# A nanobody against a DUF86 domain-containing protein

Target, a DUF86 domain-containing protein: MSFADLDYVRHILDETRYLQTASAGLEQTKFIRDETLRRAFVRSIGIIGEAARHVSEQFQNKYPAIEWRSMAGMRNRLIHNYLGVDYDIVWDVVTNKVPALRNELERVLQQESRTQRDG

Starting nanobody, numbered sequentially along the chain: EVQLVESGGGLVQTGDSLRLSCAASGSTVSGNTLAWFRQAPGKQRELVARVTSDGIAEYADFAKVRFTISRDTAKQTVYLQMSSLRPEDTAVYYCAVYAFASRYWGQGTQVTVSS

The two are predicted to dock like this:
Amino acid sequence: MSFADLDYVRHILDETRYLQTASAGLEQTKFIRDETLRRAFVRSIGIIGEAARHVSEQFQNKYPAIEWRSMAGMRNRLIHNYLGVDYDIVWDVVTNKVPALRNELERVLQQESRTQRDG
Amino acid sequence: EVQLVESGGGLVQTGDSLRLSCAASGSTVSGNTLAWFRQAPGKQRELVARVTSDGIAEYADFAKVRFTISRDTAKQTVYLQMSSLRPEDTAVYYCAVYAFASRYWGQGTQVTVSS
């Protein structure tokens, strides 16, 4: 198991923690109006997508319940909207996808730490 | 990839009820927000209602009283029960699934409400 794969997983997990914290108790109408927070969430989702793109196929096959390919495409899907970013889909990712993703990735890290690997 | 097929549209009279159905295939949508949108001629597509994977429904103001969204996870299907239909509800109704930073659309079903 590559240390590089775990580093990418930790990057994704860091972003999911930020997104959950920053969205806690937030209403969608306030999110839409907060220009700084909107841009921060888009950047954070982009980081998740880039990190997921770099996770090896072997590691992805070990954890097939995680939607690696769907995550890997997020950055491109957001920037291909010629009318600007669709913040409704950003909000859905943050509030309805990220919590489950965070839980799954925490389990992945717990499982990998039990095998004690020297890199 | 997911495919969405809407059904249940048609021509009805003011005051009638209709139930729209949307079946998802090609992949599971149990973890996804599902939605109905509508588009009247010459207007932008607008949200009617959506329901999260844990069953929380949200409605546009015009839909709060007269429409009910629900989902059947086992059948991978989302429904829109429409009551007390009015001519202004005339539109193509589209099913949608929210994915990672995208929405996928069905082909739509026409609802026409005559006065």
């Amino acid at each position: 198991m590559s240390f590089a794969d775990l580093d990418y997983v930790r990057h994704i997990l860091d972003e999911t923690r930020y997104l959950q914290t920053a969205s806690a108790g937030l209403e969608q109408t306030k999110f839409i109006r907060d220009e700084t927070l909107r841009r921060a969430f888009v950047r954070s989702i982009g980081i998740i997508g880039e990190a997921a793109r770099h996770v090896s196929e072997q590691f992805q096959n070990k954890y097939p319940a995680i939607e690696w390919r769907s995550m890997a495409g997020m950055r491109n899907r957001l920037i291909h909207n010629y009318l600007g970013v669709d913040y409704d889909i950003v909000w859905d990712v943050v509030t309805n996808k990220v919590p489950a993703l965070r839980n799954e990735l925490e389990r992945v890290l717990q499982q990998e730490s039990r095998t004690q690997r020297d890199g | 990839e997911v495919q969405l097929v809407e059904s249940g549209g048609g021509l009805v009279q003011t005051g009638d009820s209709l139930r729209l159905s949307c079946a998802a295939s090609g992949s599971t949508v149990s973890g996804n927000t599902l939605a109905w949108f509508r588009q009247a001629p010459g207007k932008q597509r607008e949200l009617v209602a959506r329901v999260t994977s844990d069953g929380i429904a949200e409605y546009a103001d015009f839909a709060k009283v007269r429409f009910t969204i629900s989902r059947d996870t086992a059948k991978q299907t989302v429904y829109l029960q429409m009551s007390s239909l009015r001519p202004e509800d005339t539109a193509v109704y589209y099913c949608a699934v929210y994915a990672f930073a995208s929405r996928y659309w069905g082909q739509g079903t026409q609802v026409t409400v005559s006065s």

All structures and effects on binding described here were computed, not measured.

## The acidic patch and the CDR3 contacts

The first design, R50L + R103K, was expected to be a much weaker binder than the starting nanobody, its parent. In CDR2, R50 had hydrogen-bonded to target Q28 and formed a salt bridge with D88, whereas the uncharged leucine found no lasting partner. In CDR3, lysine kept the salt bridges of R103 to target D86 and D88 but lost its packing against I89. The cost could not be divided between the edits, and neither was kept.

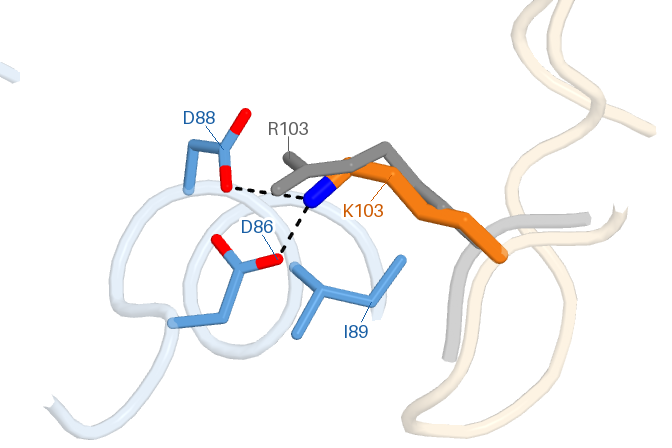
R103→K beside target D86, D88 and I89, with the old side chain in gray, the new one in orange and target residues in blue. The close-ups each come from a single predicted structure, whose polar contacts are dashed; a bond that most other predictions lack is treated as absent in the text.

A101→Q was computed to be strongly unfavorable. This CDR3 alanine had rested against target M74 and L78, and with glutamine the nanobody could not be placed reliably. A polar amide was probably a poor match for these nonpolar side chains, which offered little in return for the water it would have to shed.

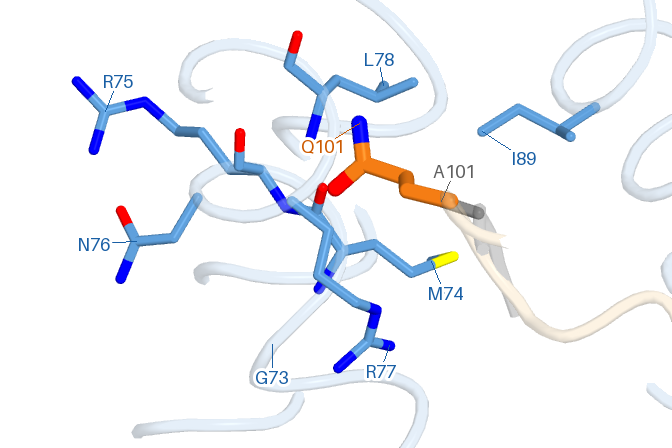
A101→Q laid onto the parent's pose, near target M74, R77, L78 and I89.

The pair T33→I + T52→P was expected to hurt badly. T33 in CDR1 had hydrogen-bonded to target D92 and N96, while T52 in CDR2 only grazed N96. Isolated from each other the edits might have behaved differently, but together they left the binding mode uncertain. Isoleucine lacked the hydroxyl for those bonds, and proline may have distorted CDR2.

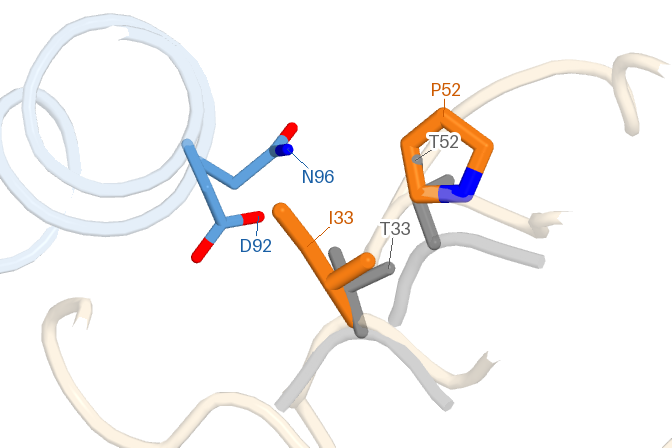
T33→I + T52→P laid onto the parent's pose, with target D92 and N96.

With F100→V, the nanobody was expected to bind far more weakly. The CDR3 phenylalanine had packed among target E67, S70, M71, M74 and K97, while its backbone hydrogen-bonded to R77. No dependable complex emerged with valine, which was hydrophobic too but presumably too short to fill the space.

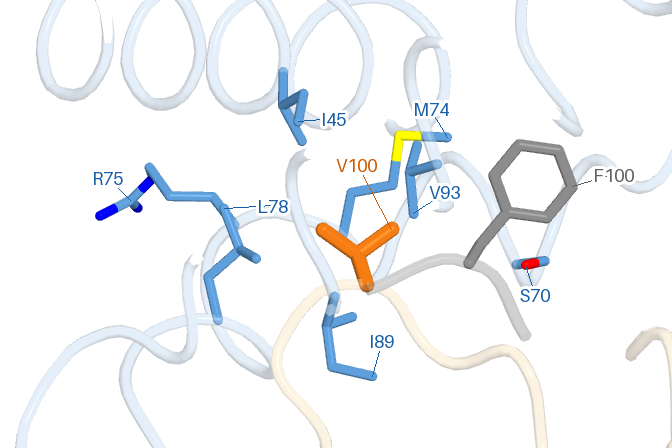
F100→V, with target S70, M74, L78 and V93 among the residues drawn.

## CDR1 and CDR2 along the helix from D88 to K97

T52→I was computed to be about neutral and was not adopted. Isoleucine packed against target N96, which threonine had only brushed, and binder N32 gained a hydrogen bond to target K97. Position 52 thus accepted a nonpolar side chain, although the added contacts brought no clear predicted gain.

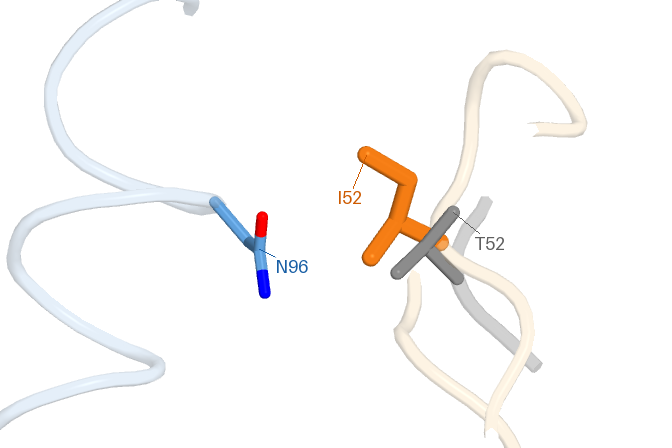
T52→I next to target N96.

Made alone, R50→L was computed to be highly unfavorable. Leucine could replace neither the hydrogen bond to target Q28 nor the salt bridge to D88, and the nanobody's placement became doubtful. This edit was therefore enough to account for the first design's decline, leaving the effect of lysine at 103 unresolved.

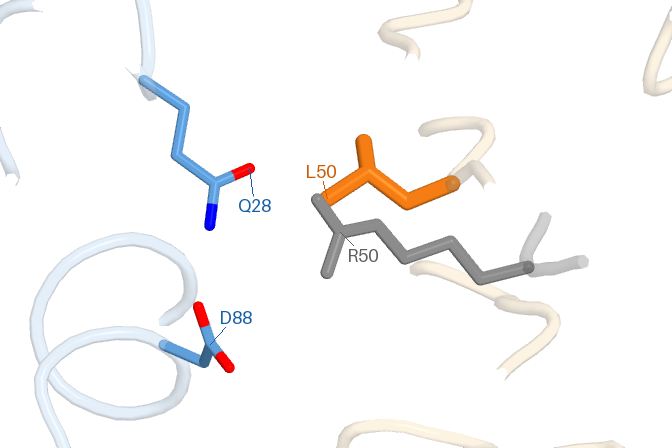
R50→L with target Q28 and D88.

N32→D + T33→S was expected to give a stronger binder. N32 had scarcely reached target K97, but aspartate formed a salt bridge with it. Serine kept the hydrogen bond to target D92, though in this model not the one to N96. Nearby, the backbone of binder G31 gained hydrogen bonds to target N96 and K97, and that of binder S53 bonded to N96. Charge pairing and a closer fit of the loops were plausible explanations, but neither edit was tested alone. This design became the parent.

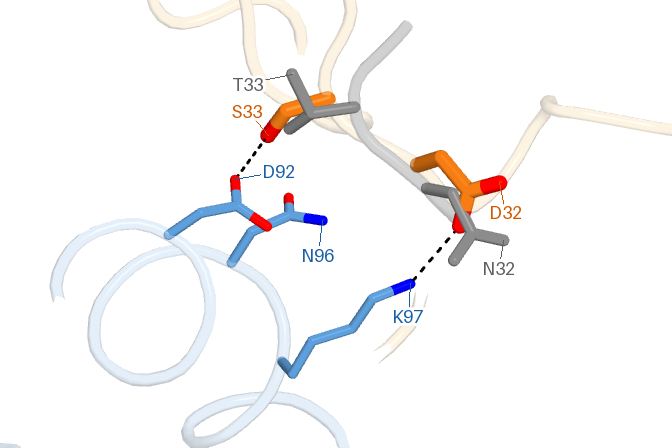
N32→D + T33→S with target D92, N96 and K97.

## The CDR3 side chains and their neighbors in CDR1 and CDR2

Y98→R was expected to hurt severely. The CDR3 tyrosine had hydrogen-bonded to target D88 and lain against D88 and D92. Arginine might seem a natural partner for two aspartates, yet no well-defined complex resulted. The ring's shape may have mattered more than charge, especially as binder R50 and R103 already paired with D88.

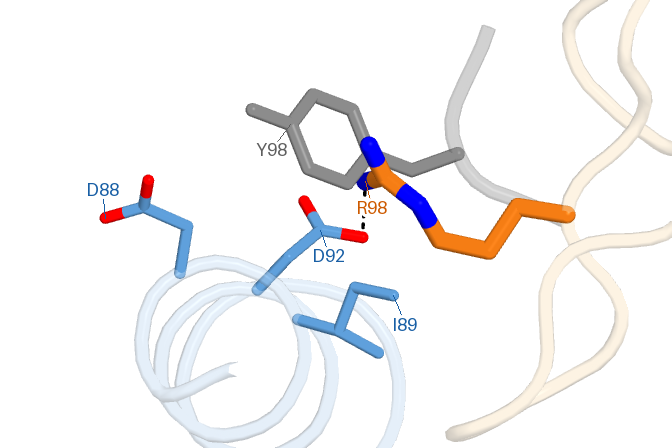
Y98→R with target D88, I89 and D92.

A much weaker binder was also expected from T52→L + A101→G, and its position on the target was unresolved. Glycine removed the methyl group that had met target M74 and L78 and may have loosened CDR3. Since position 52, beside target N96, had tolerated isoleucine, glycine was the likelier cause, though this remained an inference.

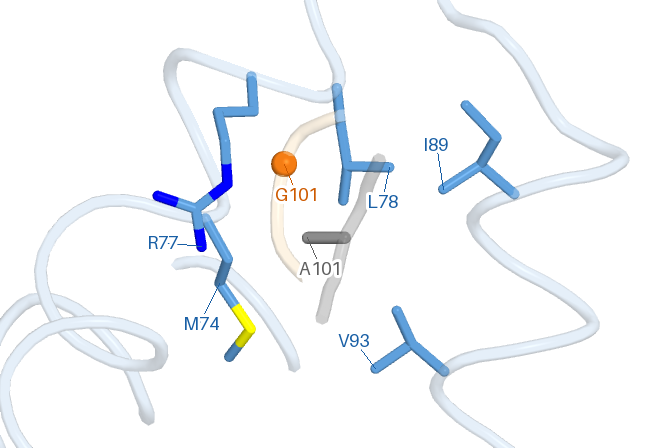
A101→G laid onto the parent's pose, with target M74, R77, L78, I89 and V93.

R103→H was computed to be very unfavorable. Arginine had bridged target D86 and D88 while packing against I89, and the histidine design found no convincing fit. Shorter and mostly uncharged at neutral pH, histidine was probably unable to serve this acidic patch.

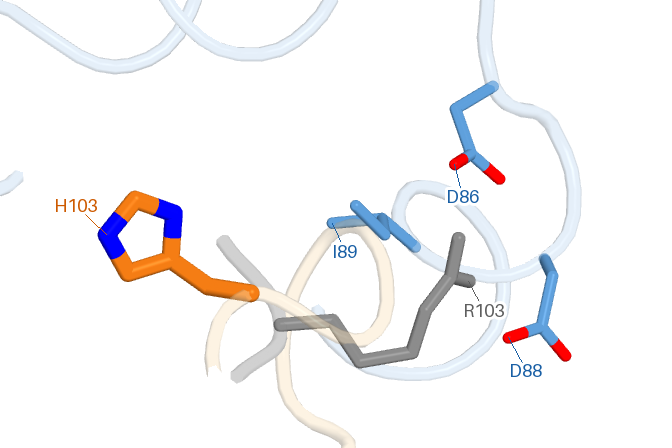
R103→H laid onto the parent's pose, facing target D86, D88 and I89.

Y98→W was expected to weaken binding greatly, and the complex could not be modelled with any certainty. Tryptophan preserved aromatic character but was bulkier and lacked the hydroxyl that tyrosine offered target D88. Together with the arginine result, this suggested that the site over D88 and D92 required a particular combination of ring size and hydrogen-bond geometry.

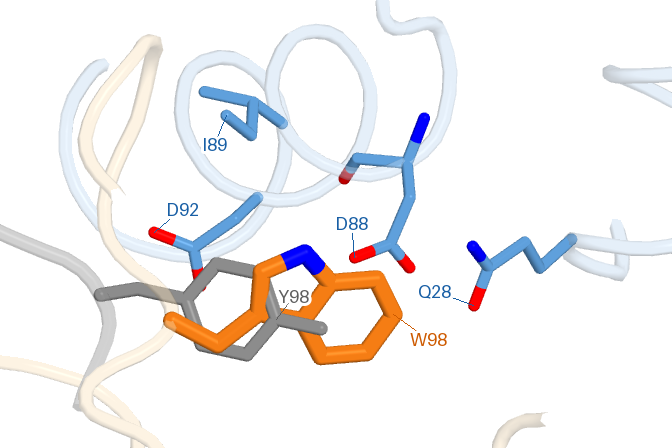
Y98→W laid onto the parent's pose, with target Q28, D88, I89 and D92.

The combination S33→Y + E58→D was computed to be strongly unfavorable, with no settled binding mode. S33 had hydrogen-bonded to target D92, and E58 in CDR2 to target W91. Tyrosine may have crowded a spot suited to a small hydroxyl-bearing residue, or the shorter aspartate may have fallen short of W91. The design did not distinguish these possibilities.

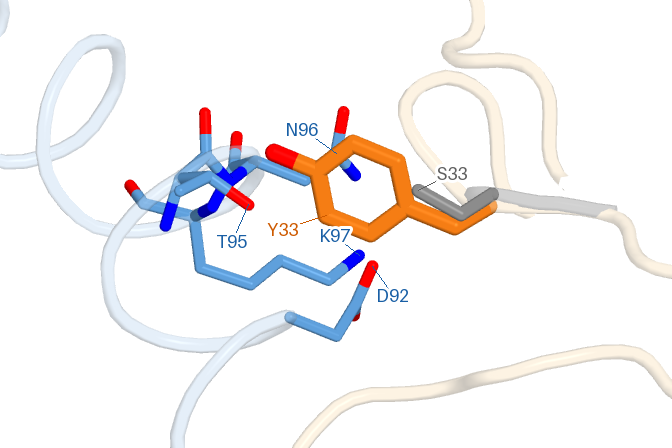
S33→Y laid onto the parent's pose, with target D92, T95, N96 and K97.

F100→W was expected to help. Tryptophan retained phenylalanine's packing against target E67, S70, M71, M74 and K97, along with the backbone bond to R77. It also reached V93 and L101 and hydrogen-bonded to E67. The indole apparently filled the largely nonpolar pocket more completely while offering its NH to an acidic neighbor, consistent with the loss predicted for the small valine. The edit was carried into the new parent.

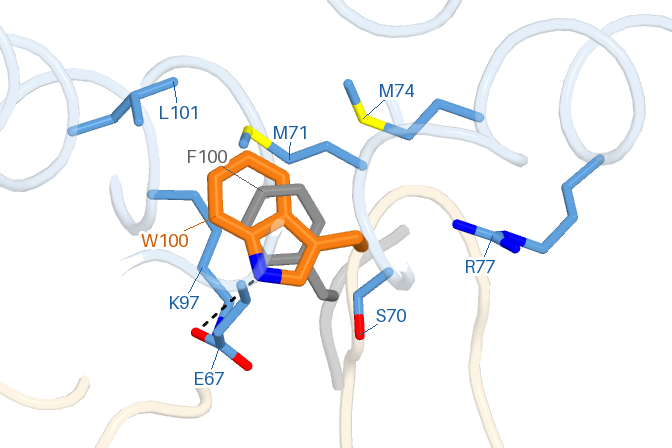
F100→W among target E67, S70, M71, M74, R77, K97 and L101.

## The loops around N96 and the surface from M74 to I89

T52→R was computed to be favorable. In the parent, threonine by now packed against target N96, and arginine extended that contact to T95. No salt bridge appeared, so the benefit may have come from a long side chain covering more of the helix than threonine or isoleucine could. This design took over as the parent.

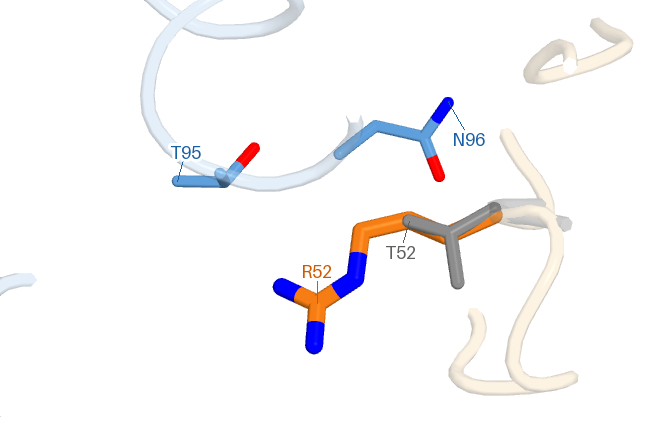
T52→R against target T95 and N96.

G31→V + W100→Y was expected to produce a far weaker binder. The nanobody took up a different pose, in which tyrosine lay against target R43 and I47, away from the pocket that tryptophan had filled. In CDR1, valine made no persistent contact, whereas the glycine backbone had bonded to target N96 and K97. With both sites changed, the loss could not be assigned to tyrosine or valine alone.

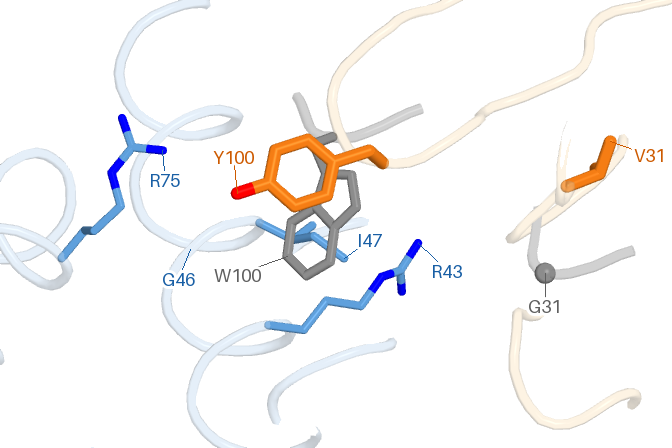
G31→V + W100→Y with the parent laid onto the new pose, near target R43, G46, I47 and R75.

R103→Y was expected to hurt considerably, and left the nanobody without a reliable placement. Tyrosine could in principle pack against target I89 and donate a hydrogen bond, but it could not form salt bridges with D86 and D88. As with histidine, the missing positive charge was the simplest explanation.

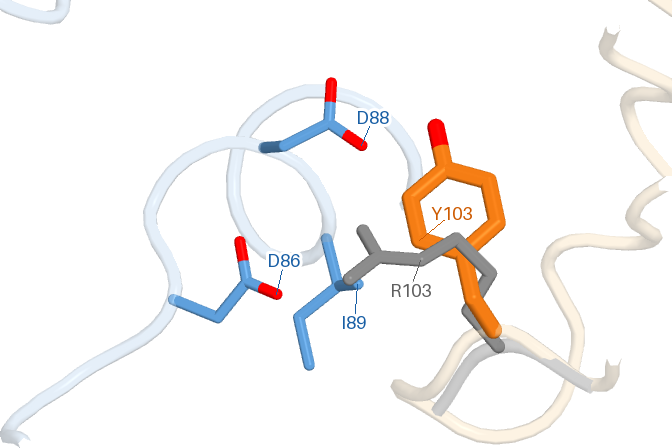
R103→Y laid onto the parent's pose, with target D86, D88 and I89.

G31→A was computed to be highly unfavorable. The backbone bonds to target N96 and K97 disappeared and the pose shifted. Binder S33 lost its bond to target D92, and binder R50 lost both Q28 and D88. Binder D32 packed against target K97 but came close to the like-charged E67, and a new contact between framework F37 and target L83 did not compensate. Position 31 seemed to need either glycine's backbone freedom or its lack of a side chain, which would also fit the valine design.

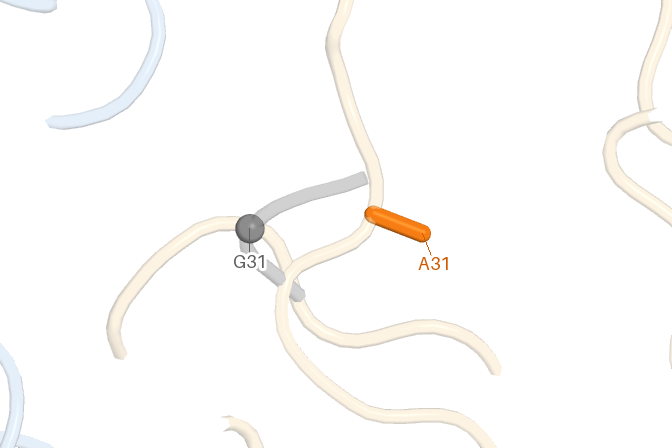
G31→A with the parent laid onto the new pose, and no target residue near enough to be drawn.

A101→W was expected to give a weaker binder, though the drop was smaller than with glutamine. Tryptophan kept the contacts with target M74 and L78 and added G73 and R77. However, the neighboring binder W100 lost its backbone bond to R77 and its packing against L101. The nonpolar surface apparently tolerated a large ring better than an amide, but at the cost of unsettling the adjacent anchor.

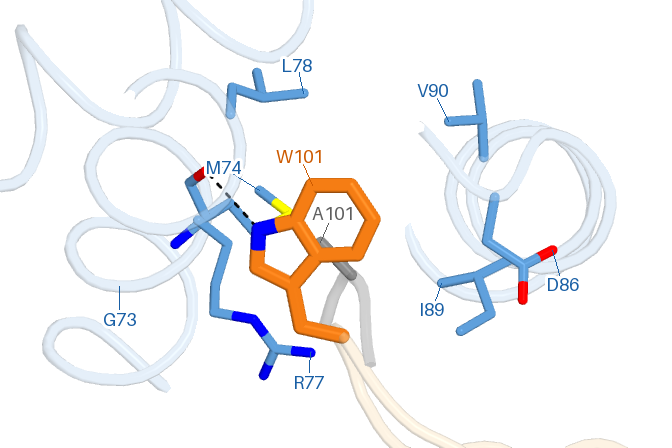
A101→W with target G73, M74, R77 and L78 among the residues drawn.

S53→H was expected to leave binding essentially unchanged, and the parent was retained. Like serine, histidine at this CDR2 position hydrogen-bonded to target N96 through both backbone and side chain. The site appeared to accept polar residues of quite different size.

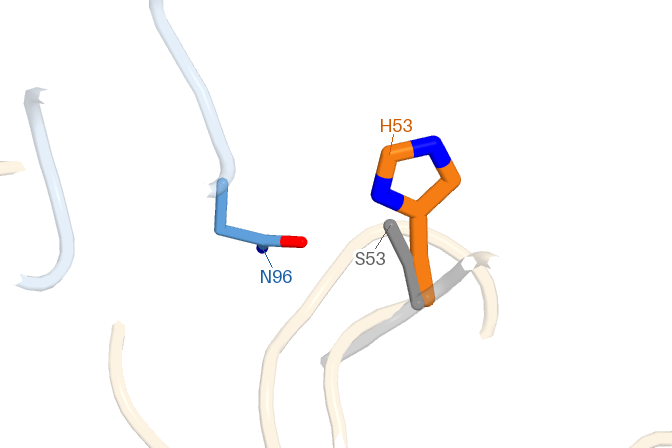
S53→H beside target N96.

## The interface as a whole

The best design carried N32→D + T33→S + T52→R + F100→W. It was expected to be a much stronger binder than the starting nanobody, and its modelled interface was well defined, with S33 bonding to both target D92 and N96.

Its sequence: EVQLVESGGGLVQTGDSLRLSCAASGSTVSGDSLAWFRQAPGKQRELVARVRSDGIAEYADFAKVRFTISRDTAKQTVYLQMSSLRPEDTAVYYCAVYAWASRYWGQGTQVTVSS

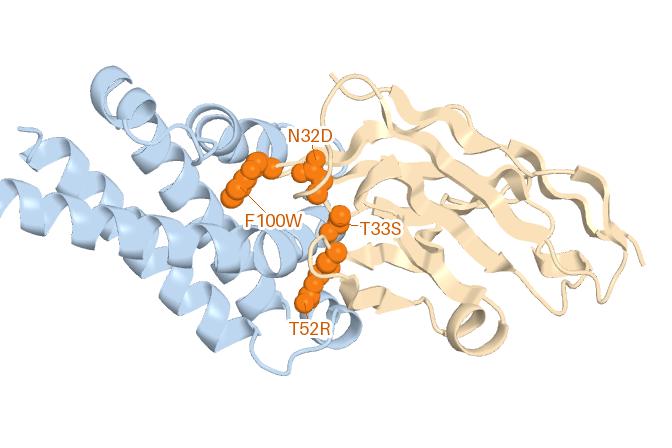
The final complex, with the target in pale blue, the binder in pale orange and the side chains that differ from the start as orange spheres.

The predictions favored a large aromatic anchor at binder position 100, best supplied by tryptophan, in the target pocket lined by M71, M74, V93 and L101 and edged by E67. Beside it, they favored a small nonpolar alanine at 101 against target M74 and L78. The acidic patch was best served by arginines at binder 50 and 103, the first reaching target Q28 and D88 and the second D86 and D88, with tyrosine at 98 lying over D88 and D92.

Along the target's N96 and K97, the preferred CDR1 had glycine at 31, with aspartate at 32 and serine at 33 supported as a pair. CDR2 allowed more variation: arginine was favored at 52, and serine or histidine served at 53. Binder E58 bonded to target W91, but its contribution was never isolated.

The predictions argued against removing either positive charge from the acidic patch, replacing Y98 with arginine or tryptophan, shrinking the anchor, placing a polar or bulky residue at 101, or adding even a methyl group at 31.